The binder covers a patch of a DUF3347 domain-containing protein from the Chryseobacterium group. The patch is mostly loops, bearing methionine, proline and aromatic side chains, with strand and helix residues around the edge.

Target sequence: MKKLIFTSVLSIFSIFNLSAQTNDASISKLYQNYLSITTALTADNSNEASKNADLFLKSAAMVDYKVLSEGNLDILRTDATKIAESRSIETQRESFGKLSKNMIWLTKKFKLADESVFIMYCPMVDASWLSAEKVVKNPFYGSSMLSCGSVKSEIK

The starting binder, a 65-residue minibinder with two helices: MKLSLEEMRRWYNFFYIGYLEYREEVRNNKSLGKKEREEKERMIRVLERALEKFKIKIKKKKAAQ

In silico complex, binder last:
């Protein structure tokens, strides 16, 4: 009886963790396009970062305001627009830092992917980002300091 | 993220070595076009500013102890 209660407590903890995040296909698409921006910046590719930010904006337009408030969507759109419209990778990386903070906030409400989502941190830029991979590829420095960072946490 | 003074010094040294390697690579690469060299020189300055800011953080942490 007490062992079964202990097992039930562990099961409740597992269920509680799952219920803390909501699956939504539109949010998952947004995350995939965010990852594409990340990849472009790790490759020092400002043109590709701009193109992928346009895709992010298109996917953000598909998110119902009942899923994310207009205020939250406006913040995401503002930062992604600055990336999409800029020819400067420095400007894109600055806006990407703000976008990344808001994407990390989304992990608290939504399960962004079936696979693990890693929160990365680099103390030199004092910024975090999301990654689908455990390997550190820094989008703020790209090839100049690709390995700057560590896994801060893993969201399974 | 809160780092100990020792951890901050280790991050500084890691980044400084990488910065020196990148700067040498850029400046020894005679095949860079003008636009590409300007972009990489700007990136060198970004790394230098990051090191300078982080050194200030180390100095402040030392003063707070």
């Amino acid at each position: 009886m007490k062992k079964l209660i202990f097992t039930s407590v562990l099961s409740i903890f597992s269920i509680f963790n799952l219920s803390a995040q909501t699956n939504d296909a539109s949010i998952s698409k947004l995350y995939q396009n965010y990852l594409s921006i990340t990849t472009a910046l790790t490759a020092d590719n400002s043109n590709e970062a701009s193109k992928n930010a346009d895709l992010f904006l298109k996917s953000a337009a598909m998110v119902d305001y009942k899923v994310l408030s207009e205020g939250n969507l406006d913040i995401l759109r503002t930062d992604a627009t600055k990336i999409a419209e800029s020819r400067s990778i420095e400007t894109q990386r600055e806006s990407f830092g703000k976008l990344s903070k808001n994407m990390i906030w989304l992990t608290k409400k939504f399960k962004l992917a079936d696979e693990s989502v890693f929160i990365m941190y680099c103390p030199m830029v004092d910024a975090s980002w999301l990654s689908a991979e455990k390997v550190v590829k820094n989008p703020f420095y790209g090839s100049s300091m690709l390995s700057c960072g560590s896994v801060k946490s893993e969201i399974k | 993220m809160k780092l100990s003074l020792e951890e901050m010094r280790r991050w500084y040294n890691f980044f400084y070595i990488g910065y020196l390697e990148y700067r040498e690579e850029v400046r020894n690469n005679k095949s860079l076009g003008k636009k590409e060299r300007e972009e990489k020189e700007r990136m060198i300055r970004v790394l230098e500013r990051a090191l300078e800011k982080f050194k200030i953080k180390i100095k402040k942490k030392k003063a707070a102890q």

All structures and effects here come from computation, with none measured by experiment. Each variant is compared with the baseline, the best design up to that point, and replacements always refer to the binder.

Q: Does M1R/G18S/A50I weaken binding?

A: Yes, severely, in the prediction, and no reliable complex forms. Binder Met1 lies against target Tyr121 and Lys152, so arginine would bring like charges together. Gly18 grazes target Ser144 and Met145, and Ala50 grazes Met124 and Tyr141; larger side chains may crowd those spots.

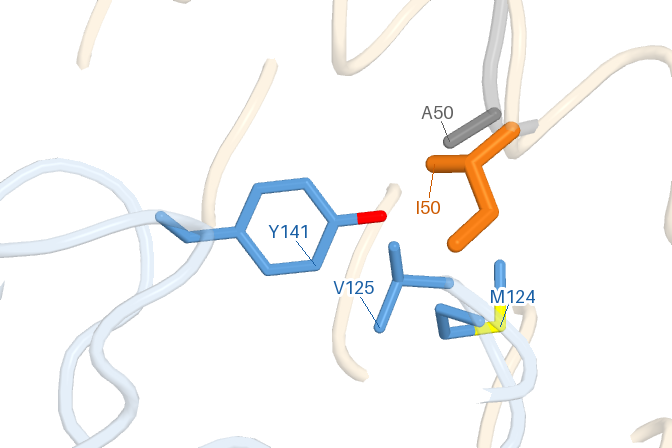
A50I laid onto the earlier pose near Met124, Val125 and Tyr141, with the old side chain gray, the new one orange and target residues blue. The close-ups each come from a single predicted structure, whose polar contacts are dashed; only those that persist from model to model count as bonds in the text.

Q: What does L3F/F15K do to the interaction?

A: It is predicted to loosen it greatly, leaving no dependable pose. Binder Leu3 rests on target Pro123, while Phe15 nestles among Met124, Tyr141, Met145 and Cys148. Burying lysine's charge in that oily site is the likelier problem.

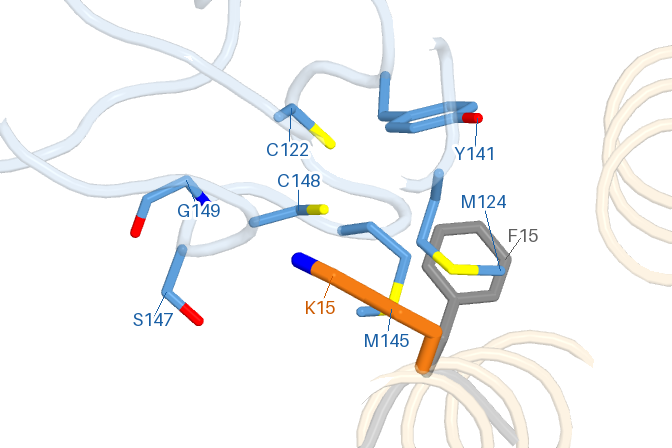
F15K overlaid on the earlier pose, among target Met124, Tyr141, Met145 and Cys148.

Q: How would binding shift if the binder took on F15T/F54V?

A: It is expected to weaken sharply, with the binder's placement uncertain. Both replacements trade a ring for a short, branched side chain. Target Met124 touches both phenylalanines, and Pro123 touches Phe54, so this hydrophobic surface probably loses much of its cover.

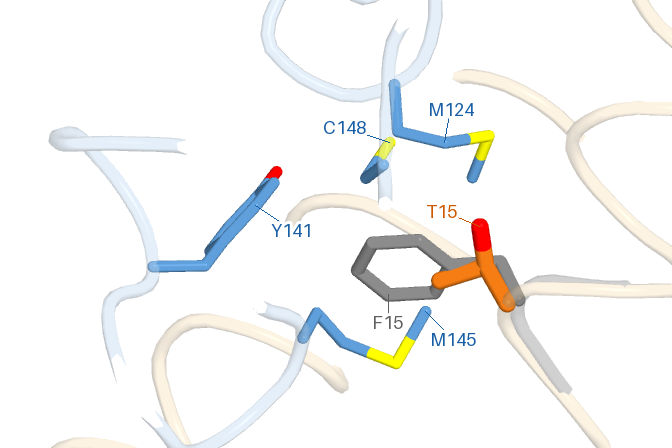
F15T placed on the earlier pose beside target Met124, Tyr141, Met145 and Cys148.

Q: Does the W11Y/F15I variant lose or gain affinity?

A: It loses a great deal of predicted affinity and finds no convincing pose. Binder Trp11 spreads over target Pro123, Cys148 and Gly149, which tyrosine may cover less well. Isoleucine keeps position 15 hydrophobic but lacks a flat ring. Either could be responsible.

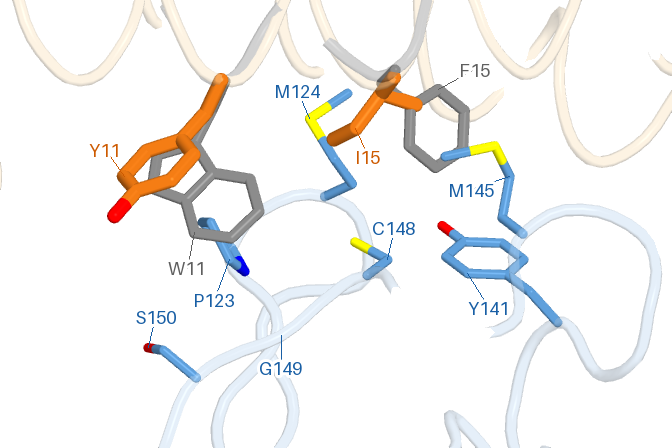
F15I and W11Y on the earlier pose, with target Pro123, Met124, Tyr141, Met145, Cys148 and Gly149.

Q: Does L3Y/K57F help or hurt?

A: It helps predicted binding, and becomes the baseline. In the binder's opening loop, Tyr3 keeps leucine's contact with target Pro123 and also reaches Tyr121. Phe57 gives up lysine's salt bridge to target Asp126 and finds no lasting partner. The gain therefore plausibly comes from tyrosine, whose ring suits proline and aromatic neighbours.

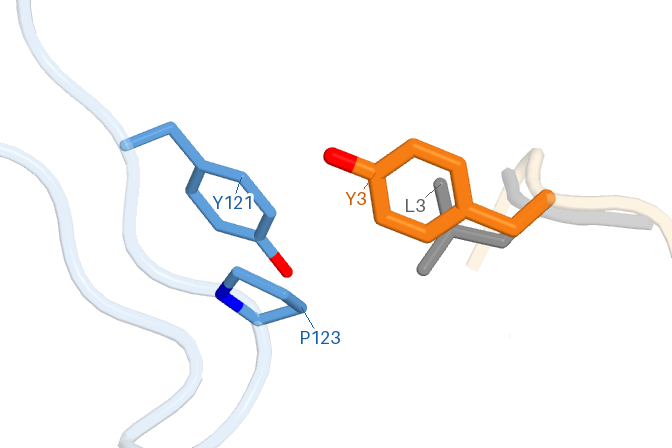
L3Y beside target Tyr121 and Pro123.

Q: Should I worry that R49K/F54Y might wreck binding?

A: No, it is expected to enhance it, and both replacements are kept. Binder position 49 stays clear of the target with either side chain. In the second helix, Tyr54 lies against target Pro123 and Met124 just as phenylalanine did. The contacts do not explain the gain.

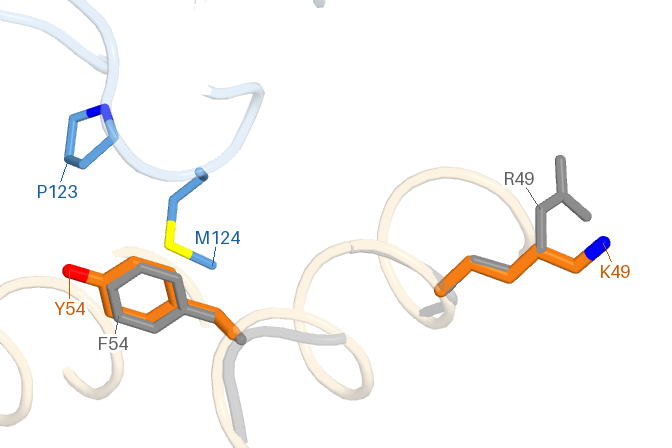
F54Y and R49K, shown with target Pro123 and Met124.

Q: Does F15W/V46I/L47K weaken binding?

A: Yes, the prediction is far worse, with no trustworthy arrangement. Tryptophan may be too large for the site Phe15 fills, and lysine puts a charge where binder Leu47 meets target Tyr141, Ser144 and Met145. Isoleucine is a milder change for Val46, which only brushes target Glu90 and Tyr141.

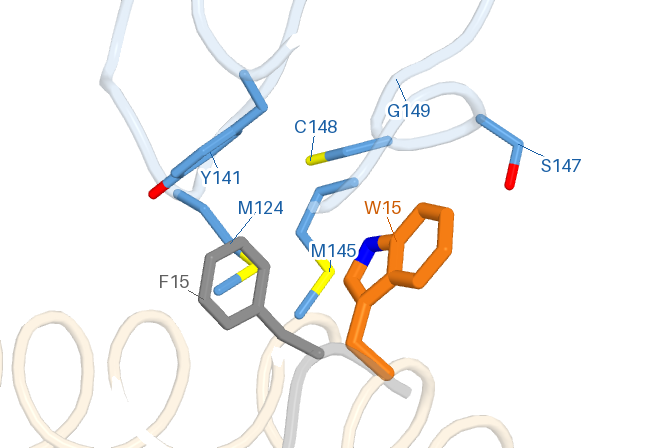
F15W among target Met124, Tyr141, Met145 and Cys148.

Q: What does Y19Q/L47V/L51F do to the interaction?

A: The modelled interaction loosens drastically, and the pose becomes unreliable. Valine may fall short of the surface Leu47 covers. Binder Tyr19 and Leu51 only skim target Met145 and Met124 respectively, though replacing them could also disturb how the helices fit together.

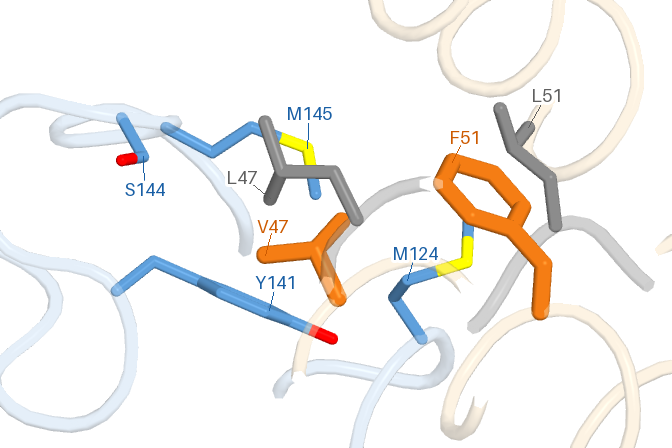
L47V and L51F near target Met124, Tyr141, Ser144 and Met145.

Q: How would binding shift with Y22L/M43Y?

A: It would likely weaken a great deal, as no credible complex is predicted. Binder Tyr22 and Met43, on different helices, both lean on target Ser144 in this baseline. Removing one ring and putting another in place of flexible methionine may spoil the fit around that loop.

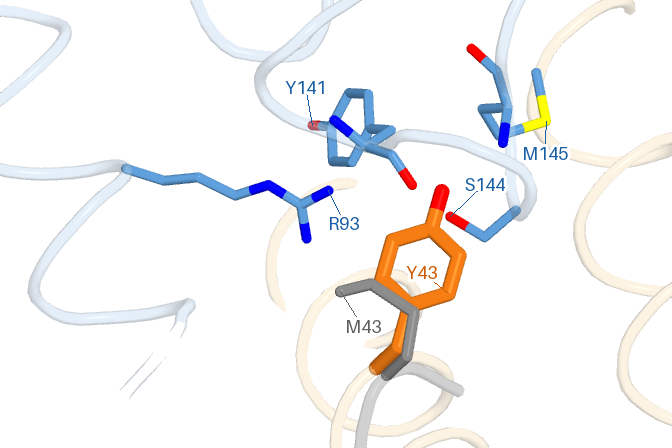
M43Y superimposed on the earlier pose, near target Arg93, Tyr141, Ser144 and Met145.

Q: Does M43K/V46E lose or gain affinity relative to the baseline?

A: It loses heavily in computed affinity, without a settled pose. Both replacements put charges in place of hydrophobic side chains, at Met43 beside target Ser144 and at Val46 near Tyr141. Glutamate might also be repelled by target Glu90.

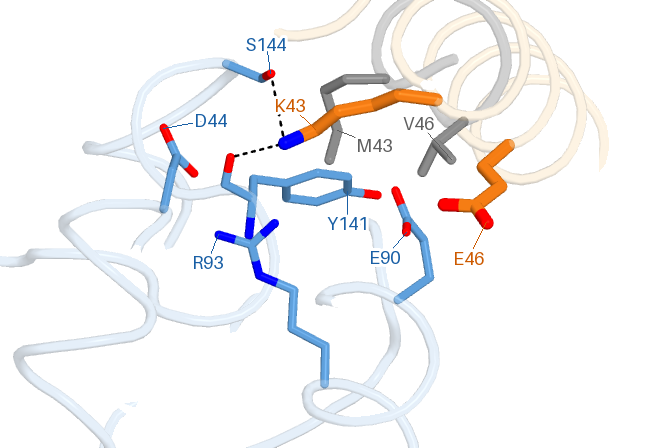
M43K and V46E with target Glu90, Arg93, Tyr141 and Ser144.

Q: Does M1Q/S4T/F57K help or hurt?

A: It helps in the prediction, and all three are carried forward. Binder Met1 by now only grazes target Lys152, whereas Gln1 settles against both Tyr121 and Lys152. Lys57 restores the salt bridge to target Asp126, and position 4 remains out of contact. The gain may come from the glutamine, the charge pair or both.

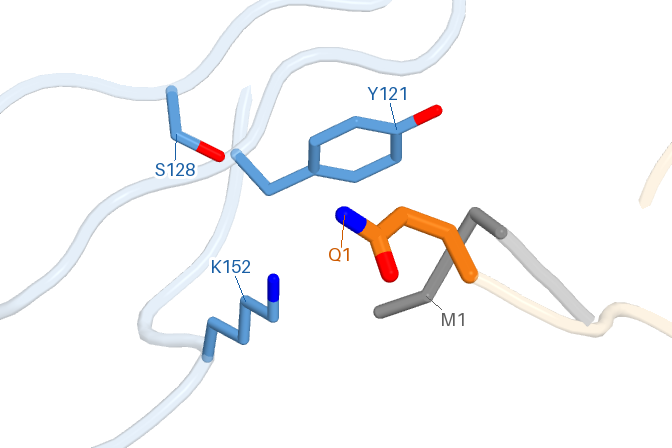
M1Q next to target Tyr121, Ser128 and Lys152.

Q: Is there reason to fear that F14A/Y54F will wreck binding?

A: Binding is predicted to worsen, though the binder still docks. Binder Phe14 covers target Met145, Ser147 and Cys148, and alanine loses them all. Phe54 retains tyrosine's contacts with target Pro123 and Met124. The lost ring at 14 is the visible cost, but undoing the earlier change at 54 may contribute.

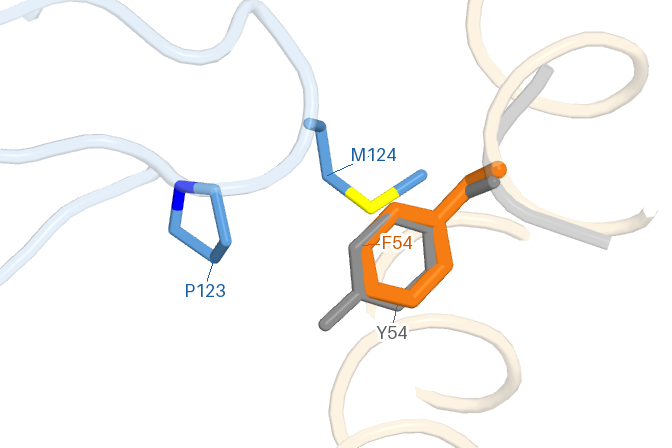
Y54F against target Pro123 and Met124.

Q: Does G18W/L47Q weaken binding?

A: Yes, by a large predicted margin, despite new contacts. Binder Trp18 extends along target Ser144 through Ser147, and both it and Gln47 hydrogen-bond to the Ser144 backbone. However, Gln47 loses leucine's contacts with target Tyr141 and Met145, and binder Phe15 parts from Cys148. The additions apparently cannot repay the disrupted hydrophobic packing.

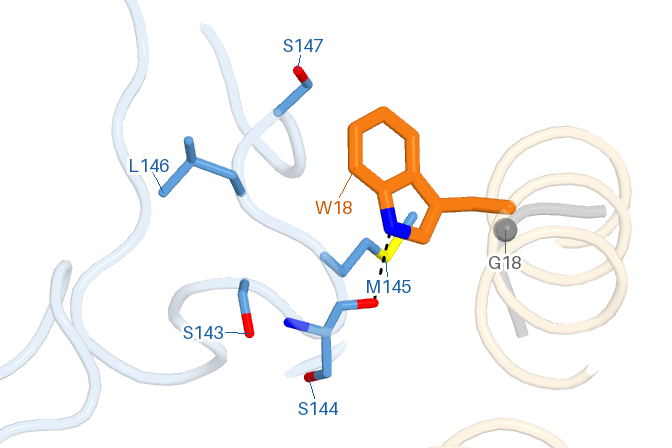
G18W alongside target Ser144, Met145, Leu146 and Ser147.

Q: What does Y22S/A50W do to the interaction?

A: It is computed to loosen it severely, and the docking becomes doubtful. Serine removes the binder ring that rests on target Ser144. Tryptophan adds great bulk where Ala50 sits close to target Met124 and Tyr141, and may wedge the proteins apart.

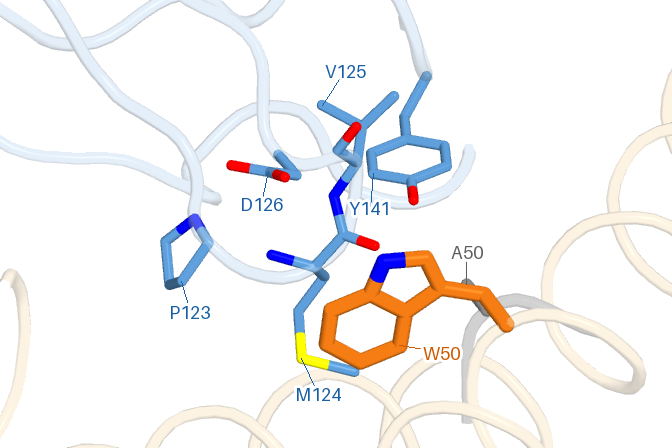
A50W set on the earlier pose, near target Pro123, Met124, Asp126 and Tyr141.

Q: How would binding shift if the binder took on Q1E/W11L/Y22N?

A: It is expected to fall steeply, with no well-defined complex. Glutamate could in principle pair with target Lys152. But the binder also gives up Trp11's ring over target Pro123 and Gly149 and Tyr22's ring at Ser144, which probably outweighs any such attraction.

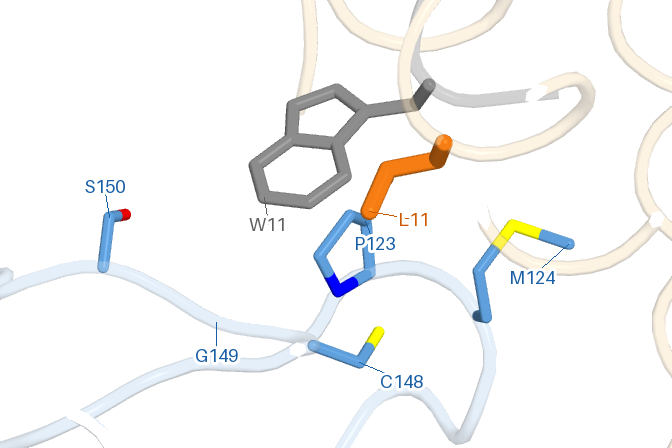
W11L laid onto the earlier pose by target Pro123, Cys148 and Gly149.

Q: Does the Q1V/G18M variant lose or gain affinity?

A: It loses much of its predicted affinity, and its pose cannot be trusted. Valine may be too short to follow binder Gln1 along target Tyr121 and Lys152. Methionine adds bulk facing target Ser144 and Met145; as with serine and tryptophan, this suggests that position 18 has little spare room.

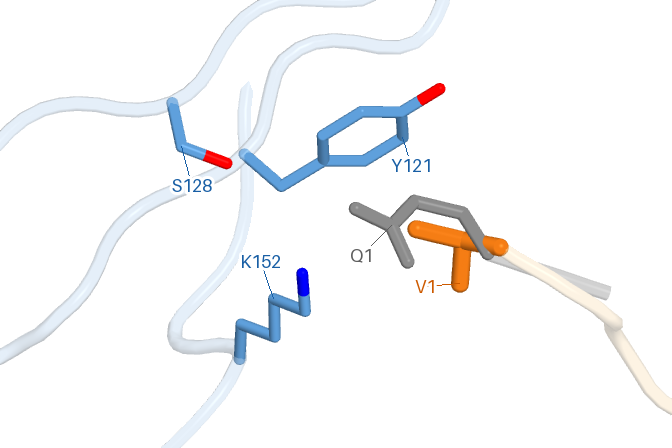
Q1V with target Tyr121, Ser128 and Lys152.

Q: Does Y3L/R9Y help or hurt?

A: It hurts modelled binding. Binder Leu3 still touches target Pro123 but no longer reaches Tyr121, while position 9 stays off the target before and after. This supports a role for the ring at position 3, although an indirect effect of Tyr9 remains possible.

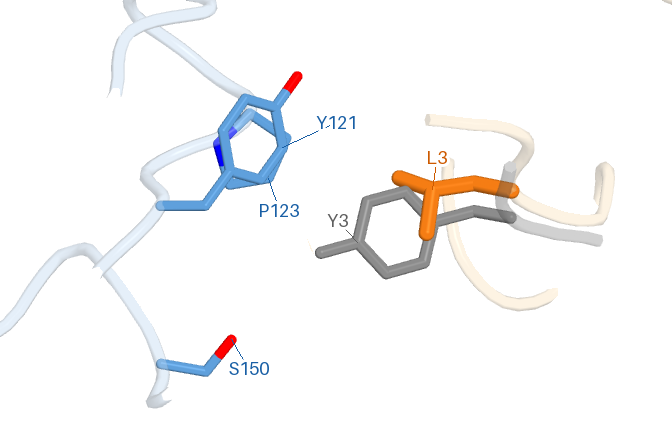
Y3L near target Tyr121, Pro123 and Ser150.

Q: Should I be concerned that Y3L/L47M/Y54W might wreck binding?

A: Binding is predicted to worsen, though the complex holds together. Binder Leu3 loses target Tyr121 and only brushes Pro123. Met47 keeps target Tyr141 and Ser144 but loses Met145. Trp54 still covers target Pro123 and Met124, while the nearby salt bridge from binder Lys57 to Asp126 disappears. Several losses may add up.

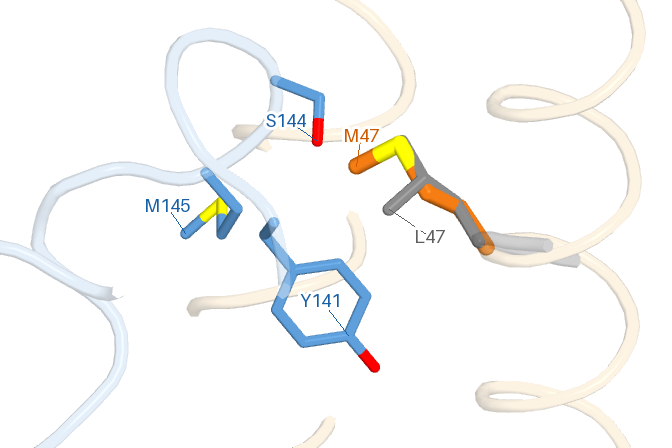
L47M beside target Tyr141, Ser144 and Met145.

The best design overall is the baseline reached with M1Q/S4T/F57K. It differs from the start by M1Q/L3Y/S4T/R49K/F54Y, has a confidently modelled interface and is predicted to bind far better.

Final sequence: QKYTLEEMRRWYNFFYIGYLEYREEVRNNKSLGKKEREEKERMIRVLEKALEKYKIKIKKKKAAQ

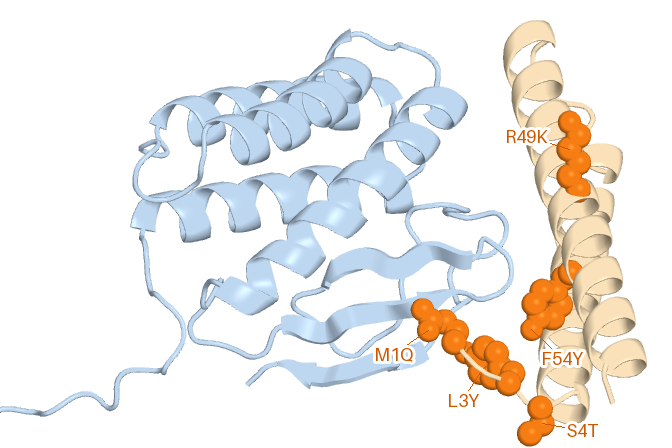
The whole final complex, with the target pale blue, the binder pale orange and side chains that differ from the start as orange spheres.

For this target, the predictions favor an aromatic, hydrophobic binder face. At its centre, Phe15 fits among target Met124, Tyr141, Met145 and Cys148, and Leu47 covers Tyr141, Ser144 and Met145. Trp11 and Tyr54 flank target Pro123, Phe14 covers Met145 and Cys148, and Tyr22 and Met43 sit at Ser144. At the edge, the predictions favor Tyr3 reaching target Tyr121, neutral polar Gln1 beside Lys152, and Lys57 paired with Asp126, although one gain came without that salt bridge.

They argue against charges at binder positions 15, 43, 46 and 47, against resizing Phe15 or Leu47, against shrinking the rings at 3, 11, 14 and 22, and against enlarging Gly18 or Ala50. Because every variant combined several replacements, each of these preferences is an inference from the overall pattern.